The target is the bacterial addiction module toxin RelE.

Target sequence: MRLIGKEPLYDFMNKYSDSRSQIESWIAEVEETVWQTPHELKCRYSSASIIGGQNVVFNICGNKYRLWVKTTYKIGVVLIKKIGTHDEYIKWNIR

Starting nanobody, numbered sequentially along the chain: EVQLLESGGGEVQPGGSLRLSCAASGFTVSRYTMSWYRQAPGKQREWVSTIYRSGDTNYAESVKGRFTISRDNAKNTLYLQMSSLRAEDTAVYYCARLELSGGFGLGGGYYVWGQGTLVTVKP

The two are predicted to dock like this:
């Protein structure tokens, strides 16, 4: 998949250094992998939440952090929307 | 077979510059996420900088603007150009390759480490 909008991830890893290992691994894997369907994504990241087909929320460091993306499976694109703490996440309006 | 060999460490005065090298064998540097870490005596190993497969880079706030990570694919070598060195930069510097393995999902991956090279910034 092609990742778009990675700057917030770099800033987040600098602010929350305990997230760095999992976010770096996530970036590397997404850029090496092709998901053609939400099912394929869910097979790899079983704790991810599929919302509305295009919206995906990943868990980072268990329940500590949330990563919201939009995935366009047809063209193999993952757009970074937001990353934050659980407390920030519960305020997001994911559409 | 997979090996990372750091070099270029040494003694330098504050404000000085050094270039660290990490010669890689058994893999192609540009195909992996590569990082520099450092460890001062009695402290935990800390992240310094990363270069991703895409060529994007990221830096710890303590080194941003002073250090530059790069790679030379022809020489299969990772670099850390250090400038404006300070006493707090004194550490053993490690080259690291991100490995994606069976730990995917919950932990992601782990690092393959070099042996380290000592940088000493003296007054």
């Amino acid at each position: 998949m092609r990742l778009i909008g990675k700057e917030p991830l770099y800033d987040f890893m600098n602010k929350y250094s305990d997230s760095r290992s999992q976010i770096e691994s996530w970036i590397a894997e997404v850029e090496e992998t092709v998901w053609q369907t939400p099912h394929e994504l869910k097979c790899r990241y079983s704790s991810a939440s599929i919302i509305g087909g295009q919206n995906v929320v990943f868990n980072i460091c268990g329940n500590k952090y949330r990563l919201w993306v939009k995935t366009t499976y047809k063209i193999g694109v993952v757009l970074i929307k937001k990353i934050g703490t659980h407390d920030e996440y519960i305020k997001w309006n994911i559409r | 077979e997979v090996q990372l060999l750091e070099s270029g460490g040494g003694e330098v005065q504050p404000g000085g510059s050094l270039r660290l090298s990490c010669a890689a064998s058994g893999f192609t540097v540009s195909r992996y996420t590569m990082s520099w870490y450092r460890q001062a005596p009695g402290k935990q190993r800390e992240w310094v900088s990363t270069i991703y497969r895409s060529g994007d880079t990221n830096y710890a706030e303590s080194v941003k603007g002073r250090f530059t990570i790069s790679r030379d694919n022809a020489k299969n070598t990772l670099y850390l150009q250090m400038s404006s060195l300070r006493a707090e930069d004194t550490a053993v510097y490690y080259c690291a390759r991100l490995e994606l393995s069976g730990g995917f999902g919950l932990g992601g991956g782990y690092y393959v480490w070099g042996q380290g090279t000592l940088v000493t910034v003296k007054p």

Nothing here is measured: structures and effects on binding alike are a model's predictions.

Q: The binder's Arg53, in CDR2, rests against target Glu32 and forms a salt bridge with it. What does R53V do?

A: The predicted effect is strongly negative, and the model cannot place the binder reliably. Valine is short and uncharged, so losing the charge pair is the likely cause.

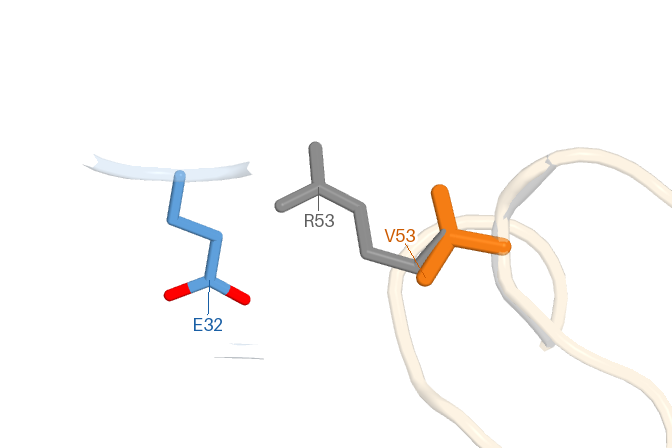
R53V laid onto the earlier pose, with the old side chain gray, the new one orange and target Glu32 blue. Here and below, any dashes link polar atoms that lie close in one sampled model; the text follows the consensus of the predictions, so the two can differ.

Q: In the binder's CDR3, Phe104 grazes target Arg44, and Tyr111 hydrogen-bonds to target Glu24. How does a variant with F104L and Y111H fare?

A: It is about level with the working design by the score. Leu104 still grazes Arg44, and His111 has no lasting contact. Binder Tyr52 gains a hydrogen bond to Glu24, which may compensate.

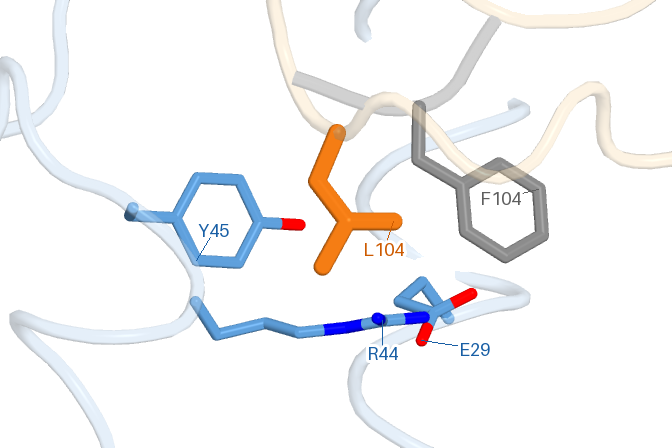
F104L with target Glu29, Arg44 and Tyr45.

Q: Asp56 in CDR2 forms a salt bridge with target Lys6 and both touches and hydrogen-bonds to target Tyr10. Leu106 in CDR3 brushes target Gln22. What follows from D56I with L106K?

A: This variant is far less likely to bind, by the model, and has no dependable placement. Isoleucine cannot make aspartate's polar contacts, a plausible cause, though the two mutations are not separated.

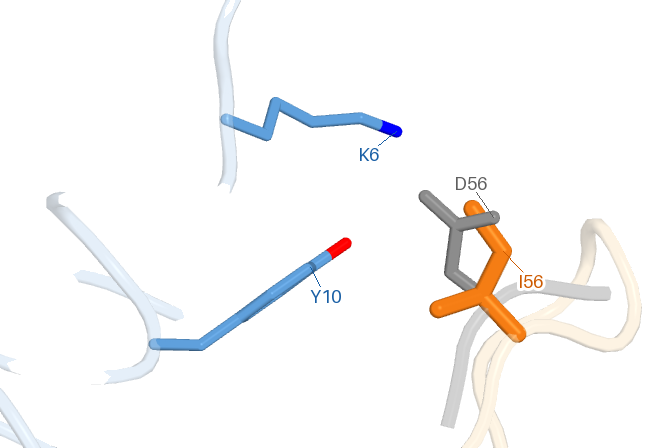
D56I with target Lys6 and Tyr10.

Q: Thr50 in CDR2 hydrogen-bonds to Glu24 on a target helix. What happens with T50D?

A: It underperforms badly in silico, leaving the binding geometry uncertain. Aspartate probably puts a repelling negative charge where Glu24 had a hydrogen-bond donor.

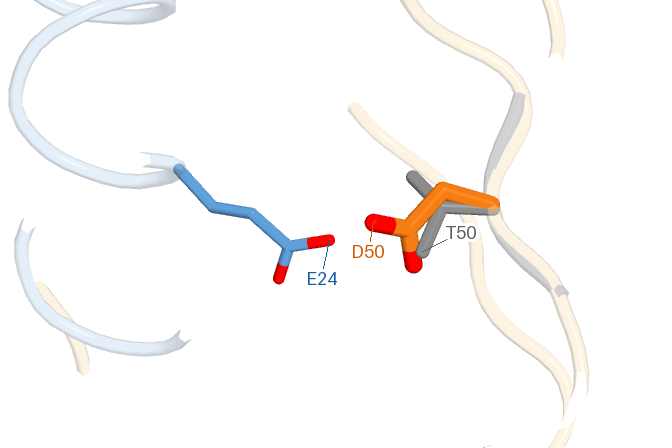
T50D laid onto the earlier pose, with target Glu24.

Q: Tyr59 in CDR2 hydrogen-bonds through its backbone to target Asn14. Does Y59G matter?

A: The variant is inferior by the score. Gly59 hardly reaches Asn14, and binder Asn58 loses its hydrogen bond to the backbone of target Tyr10. Glycine's flexibility may loosen this stretch of the binder.

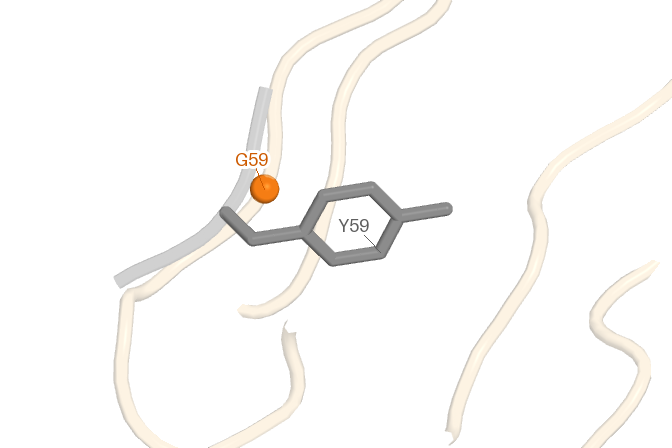
Y59G, with no target residue near enough to draw.

Q: Tyr110 in CDR3 has no consistent contact with the target. What comes of Y110H?

A: The predicted effect is roughly neutral. Histidine finds no steady partner either, which probably explains the indifference.

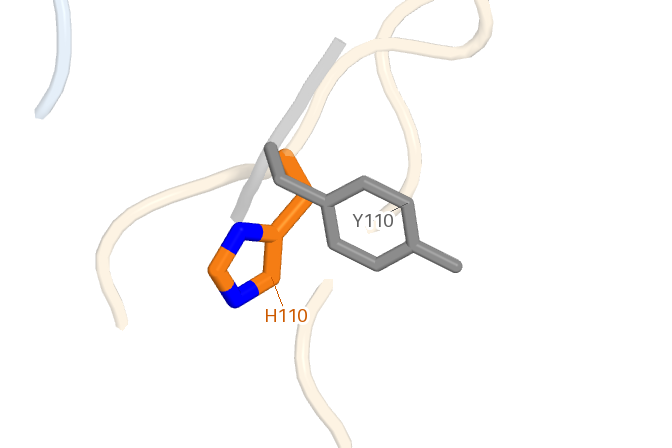
Y110H, with no target residue in drawing range.

Q: Tyr52 in CDR2 lies against target Tyr10, Glu24 and Ile27. How does Y52L compare?

A: It is far inferior by the score, and no convincing complex emerges. Leucine is hydrophobic, but probably cannot cover the surface that the broad aromatic ring does.

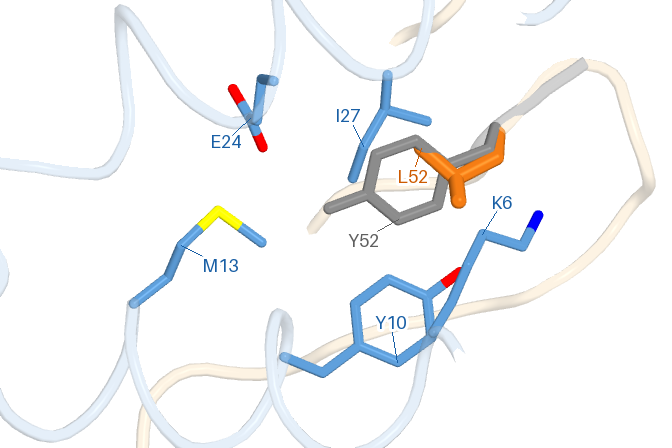
Y52L laid onto the earlier pose, with target residues including Tyr10, Glu24 and Ile27.

Q: Thr33 in CDR1 just reaches target Ala28, while Gly105 in CDR3 skims target Arg44 and Tyr45. What do T33I and G105L do together?

A: The variant outperforms the start in silico and becomes the working design. Ile33 nestles against target Glu24 and Ala28, and Leu105 against Tyr45 in a target loop. Binder Tyr52 gains a hydrogen bond to Glu24 but leaves target Ile27, and binder Asp56 loses its salt bridge to target Lys6. Added nonpolar packing probably outweighs these losses, though this comparison credits neither mutation alone.

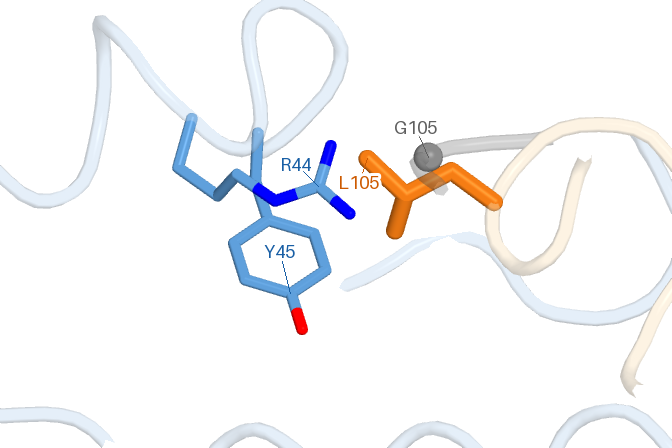
G105L with target Arg44 and Tyr45.

Q: Binder Tyr52 now contacts target Tyr10 and Glu24, hydrogen-bonding to the latter, and binder Phe104 brushes target Glu29 and Arg44. What about Y52M with F104L?

A: The predicted effect is sharply negative. Met52 lies against target Ile27 and Ala28, and Leu104 against target Gln22, Trp26 and Tyr45, but binder Asp56 lets go of Tyr10. The lost tyrosine is the likelier cause, given Y52L, although both mutations may contribute.

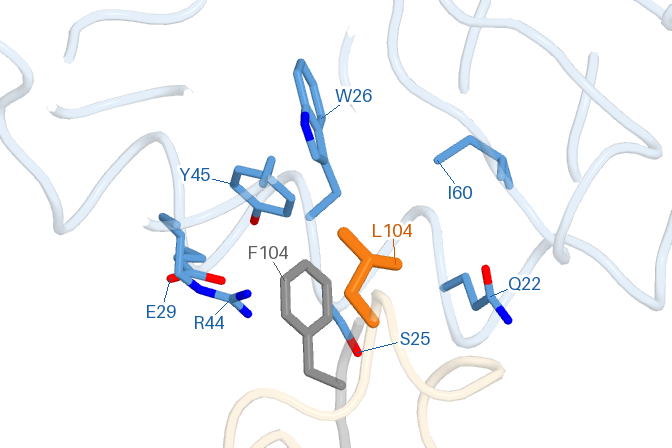
F104L with target residues including Gln22, Trp26 and Tyr45.

Q: Y52V puts a small branched side chain where that tyrosine meets target Tyr10 and Glu24. What is the result?

A: Binding is much less likely, by the model, which settles on no clear arrangement. Like leucine and methionine, valine lacks the ring and hydroxyl this site seems to need.

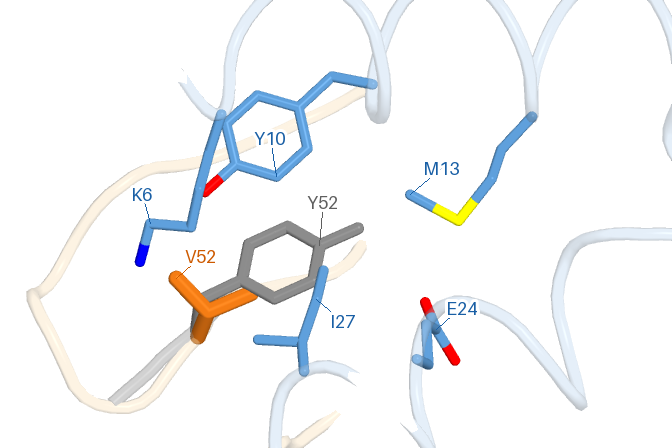
Y52V laid onto the earlier pose, with target residues including Tyr10, Glu24 and Ile27.

Q: Binder Thr50 hydrogen-bonds to target Glu24, and the backbone of Gly109 in CDR3 to target Ser21 and Ser25. How do T50Y and G109S fare?

A: The pair underperforms severely in silico and cannot be positioned with confidence. Both residues grow, so crowding at either site could be responsible.

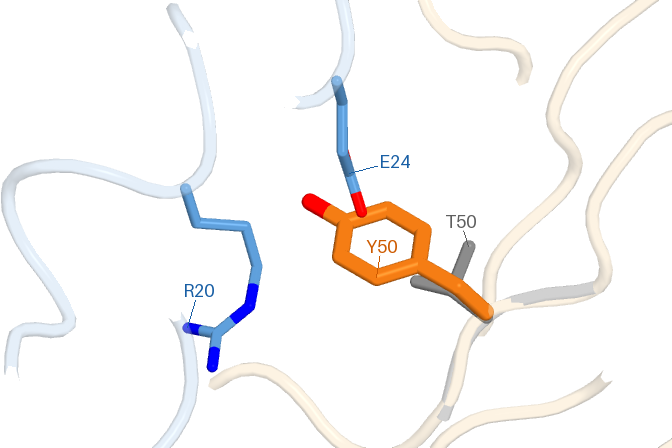
T50Y laid onto the earlier pose, with target Arg20 and Glu24.

Q: Leu98 in CDR3 leans on target Glu24. What does L98V change?

A: Little, by the score, so Leu98 stays. Valine keeps the contact while the binder shifts: its Tyr110 meets target Ser21 and Gln22, its Leu100 trades target Ser25 for Glu32, and its Gly109 loses the bond to Ser25. Gains and losses appear to cancel.

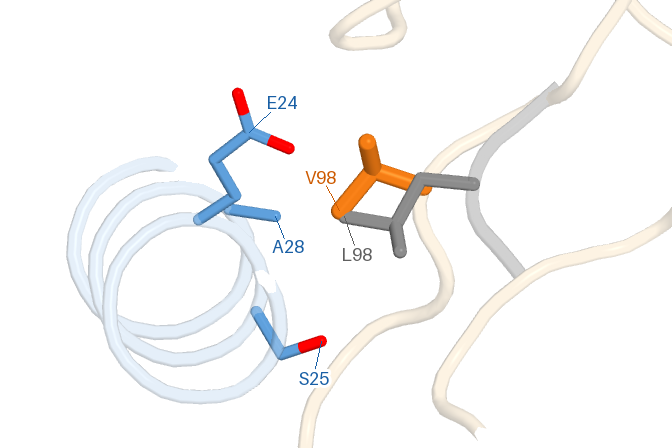
L98V with target Glu24, Ser25 and Ala28.

Q: Binder Leu106 makes only glancing contact with target Gln22. What is the effect of L106S?

A: The predicted effect is strongly positive, and this becomes the working design. Ser106 has no steady contact itself. Elsewhere, binder Arg31 forms a salt bridge with target Glu32, binder Leu100 moves from target Ser25 and Ala28 to Glu32, and the backbone of binder Gly102 bonds to target Glu29. A small polar residue may let CDR3 settle differently.

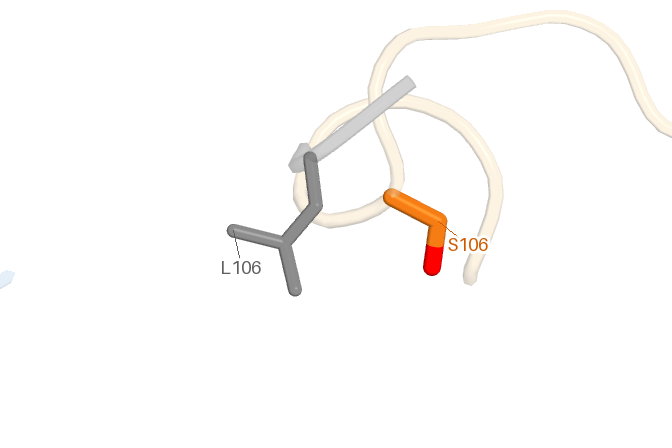
L106S, with no target residue close enough to show.

Q: Binder Leu105 sits against target Tyr45. What happens when L105G restores the original glycine?

A: The variant is far inferior by the score. The Tyr45 contact disappears, binder Gly102 and Gly103 lose their backbone bonds to target Glu29, and binder Leu100 leaves target Glu32. Leu105 therefore matters in its own right here, probably by anchoring the loop.

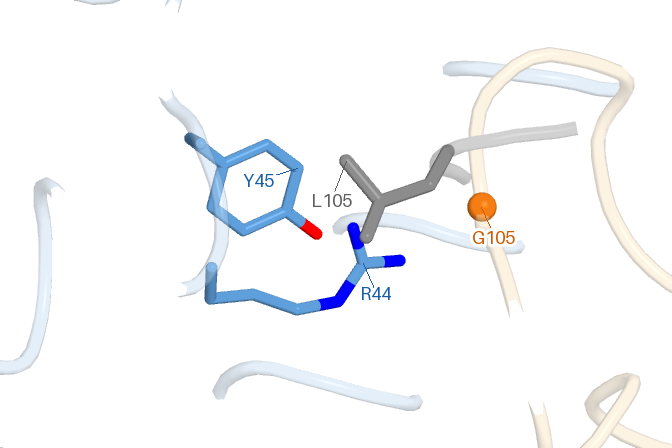
L105G with target Arg44 and Tyr45.

Q: The backbone of binder Gly109 hydrogen-bonds to target Ser25. How does G109R perform?

A: It underperforms by a wide margin in silico. Arg109 presses against Ser25 in place of that bond, and the binder loses the Arg31 salt bridge and the Gly102 and Gly103 bonds to target Glu29. The long side chain probably displaces the loop.

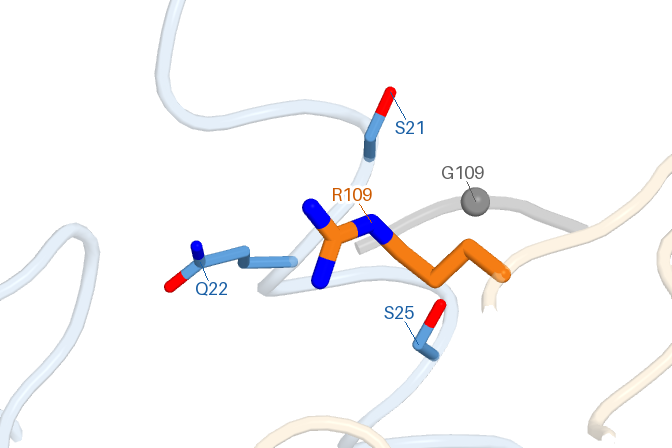
G109R with target Ser21, Gln22 and Ser25.

Q: What if G109Y replaces the same glycine, bonded to target Ser25, with an aromatic residue?

A: The predicted effect is negative, though less so than with arginine. Tyr109 lies on target Ser21 and Ser25 without the backbone bond, and binder Arg31 and Gly102 again lose their partners. Bulk seems to be the shared problem.

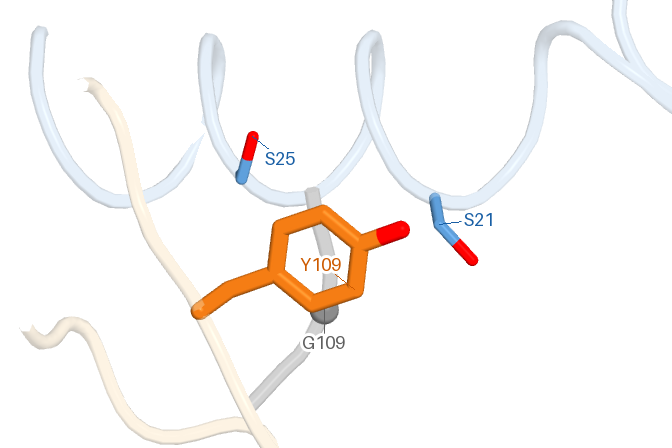
G109Y with target Ser21 and Ser25, the old binder laid onto the new pose.

Q: Binder Phe104 now nests among target Gln22, Ser25, Trp26, Tyr45, Phe58 and Ile60, with backbone bonds to target Gln22 and Glu29. Binder Gly109 still bonds to Ser25. What do F104E and G109L do?

A: The variant is far less likely to bind, by the model, and no trustworthy pose results. A charge in a largely hydrophobic pocket and bulk at position 109 could each be to blame.

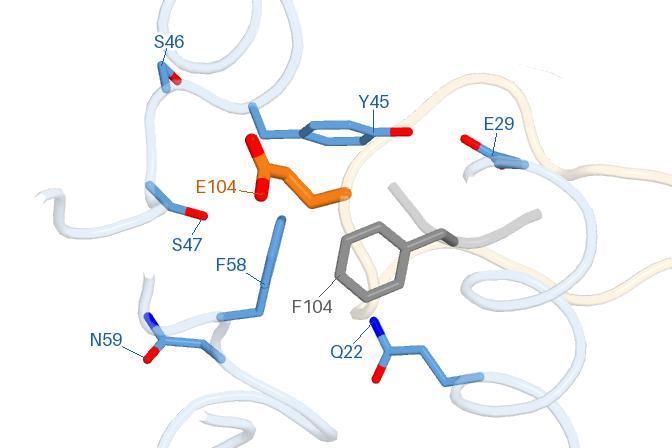
F104E laid onto the earlier pose, with target residues including Gln22, Glu29, Tyr45 and Phe58.

Q: Arg31 in CDR1 forms a salt bridge with target Glu32. What follows from R31N?

A: It performs about the same in silico and is not carried forward. Asn31 has no lasting contact, so the bridge appears dispensable, perhaps because binder Arg53 also pairs with Glu32.

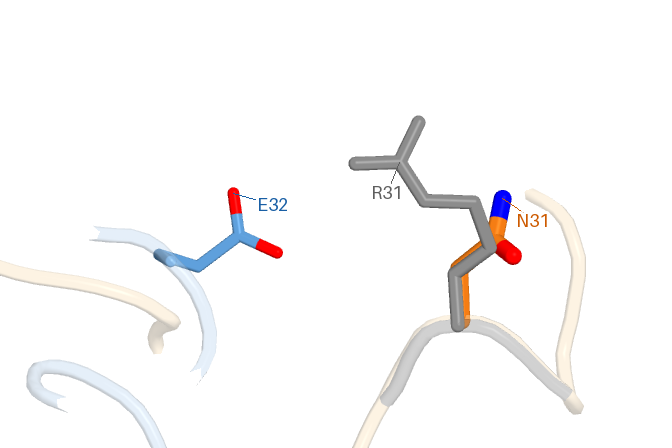
R31N with target Glu32.

Q: Binder Arg53 touches target Glu31 and pairs with target Glu32, while binder Phe104 fills the pocket around target Trp26. How does R53N with F104L compare?

A: It is much inferior by the score. Neither new residue holds a steady contact, and the binder also loses the links from Arg31 and Leu100 to Glu32 and from Gly102 to target Glu29. Losing Arg53 may suffice, as R53V suggests, but the vacated pocket could contribute.

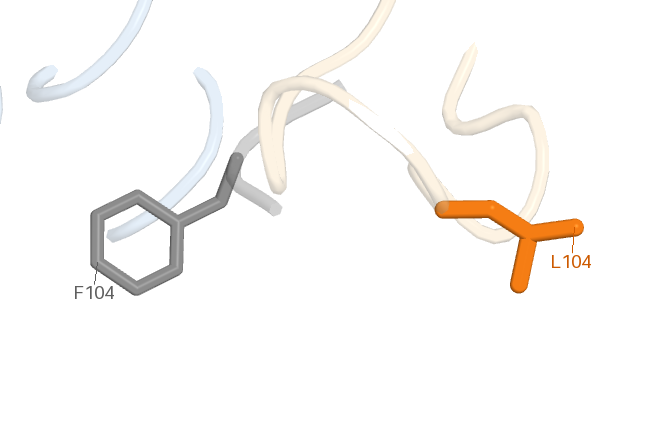
F104L, with the old binder laid onto the new pose and no target residue near enough to draw.

The best design overall carries T33I, G105L and L106S. It far outperforms the start in silico, and its interface is predicted with confidence.

Final sequence: EVQLLESGGGEVQPGGSLRLSCAASGFTVSRYIMSWYRQAPGKQREWVSTIYRSGDTNYAESVKGRFTISRDNAKNTLYLQMSSLRAEDTAVYYCARLELSGGFLSGGGYYVWGQGTLVTVKP

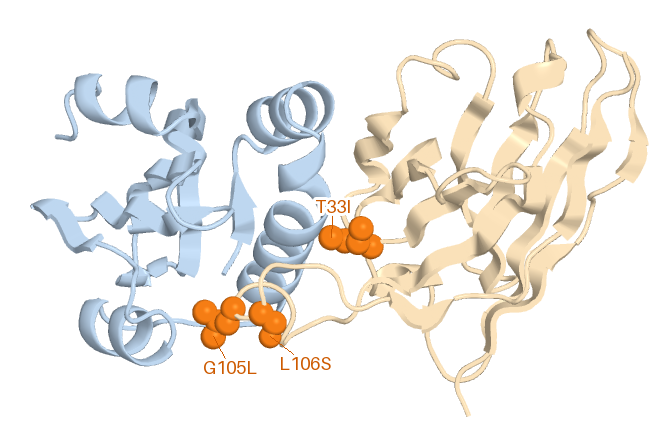
The whole final complex, with the target pale blue, the binder pale orange and the side chains changed by T33I, G105L and L106S as orange spheres.

The predictions favor a binder that meets RelE's acidic helical surface with hydrogen-bond donors and a well-placed positive charge. In CDR2, that means a small hydroxyl-bearing Thr50 and an aromatic Tyr52 at target Glu24, and Arg53 at target Glu32. Binder Asp56, Asn58 and Tyr59 supply polar contacts around target Tyr10 and Asn14. Nonpolar Ile33 in CDR1 adds packing, though its separate value is untested.

In CDR3, the model favors hydrophobic Leu105 against target Tyr45, small polar Ser106, and glycine at 109, whose backbone reaches target Ser25. In this arrangement, binder Phe104 occupies the pocket lined by target Trp26, Tyr45, Phe58 and Ile60, and the loop's backbone bonds to target Glu29. Binder positions 31, 98, 110 and 111 tolerate the substitutions tried. The predictions argue against an acid at 50, aliphatic residues at 52, loss of the charge at 53, glycine at 59 or 105, and bulk at 109.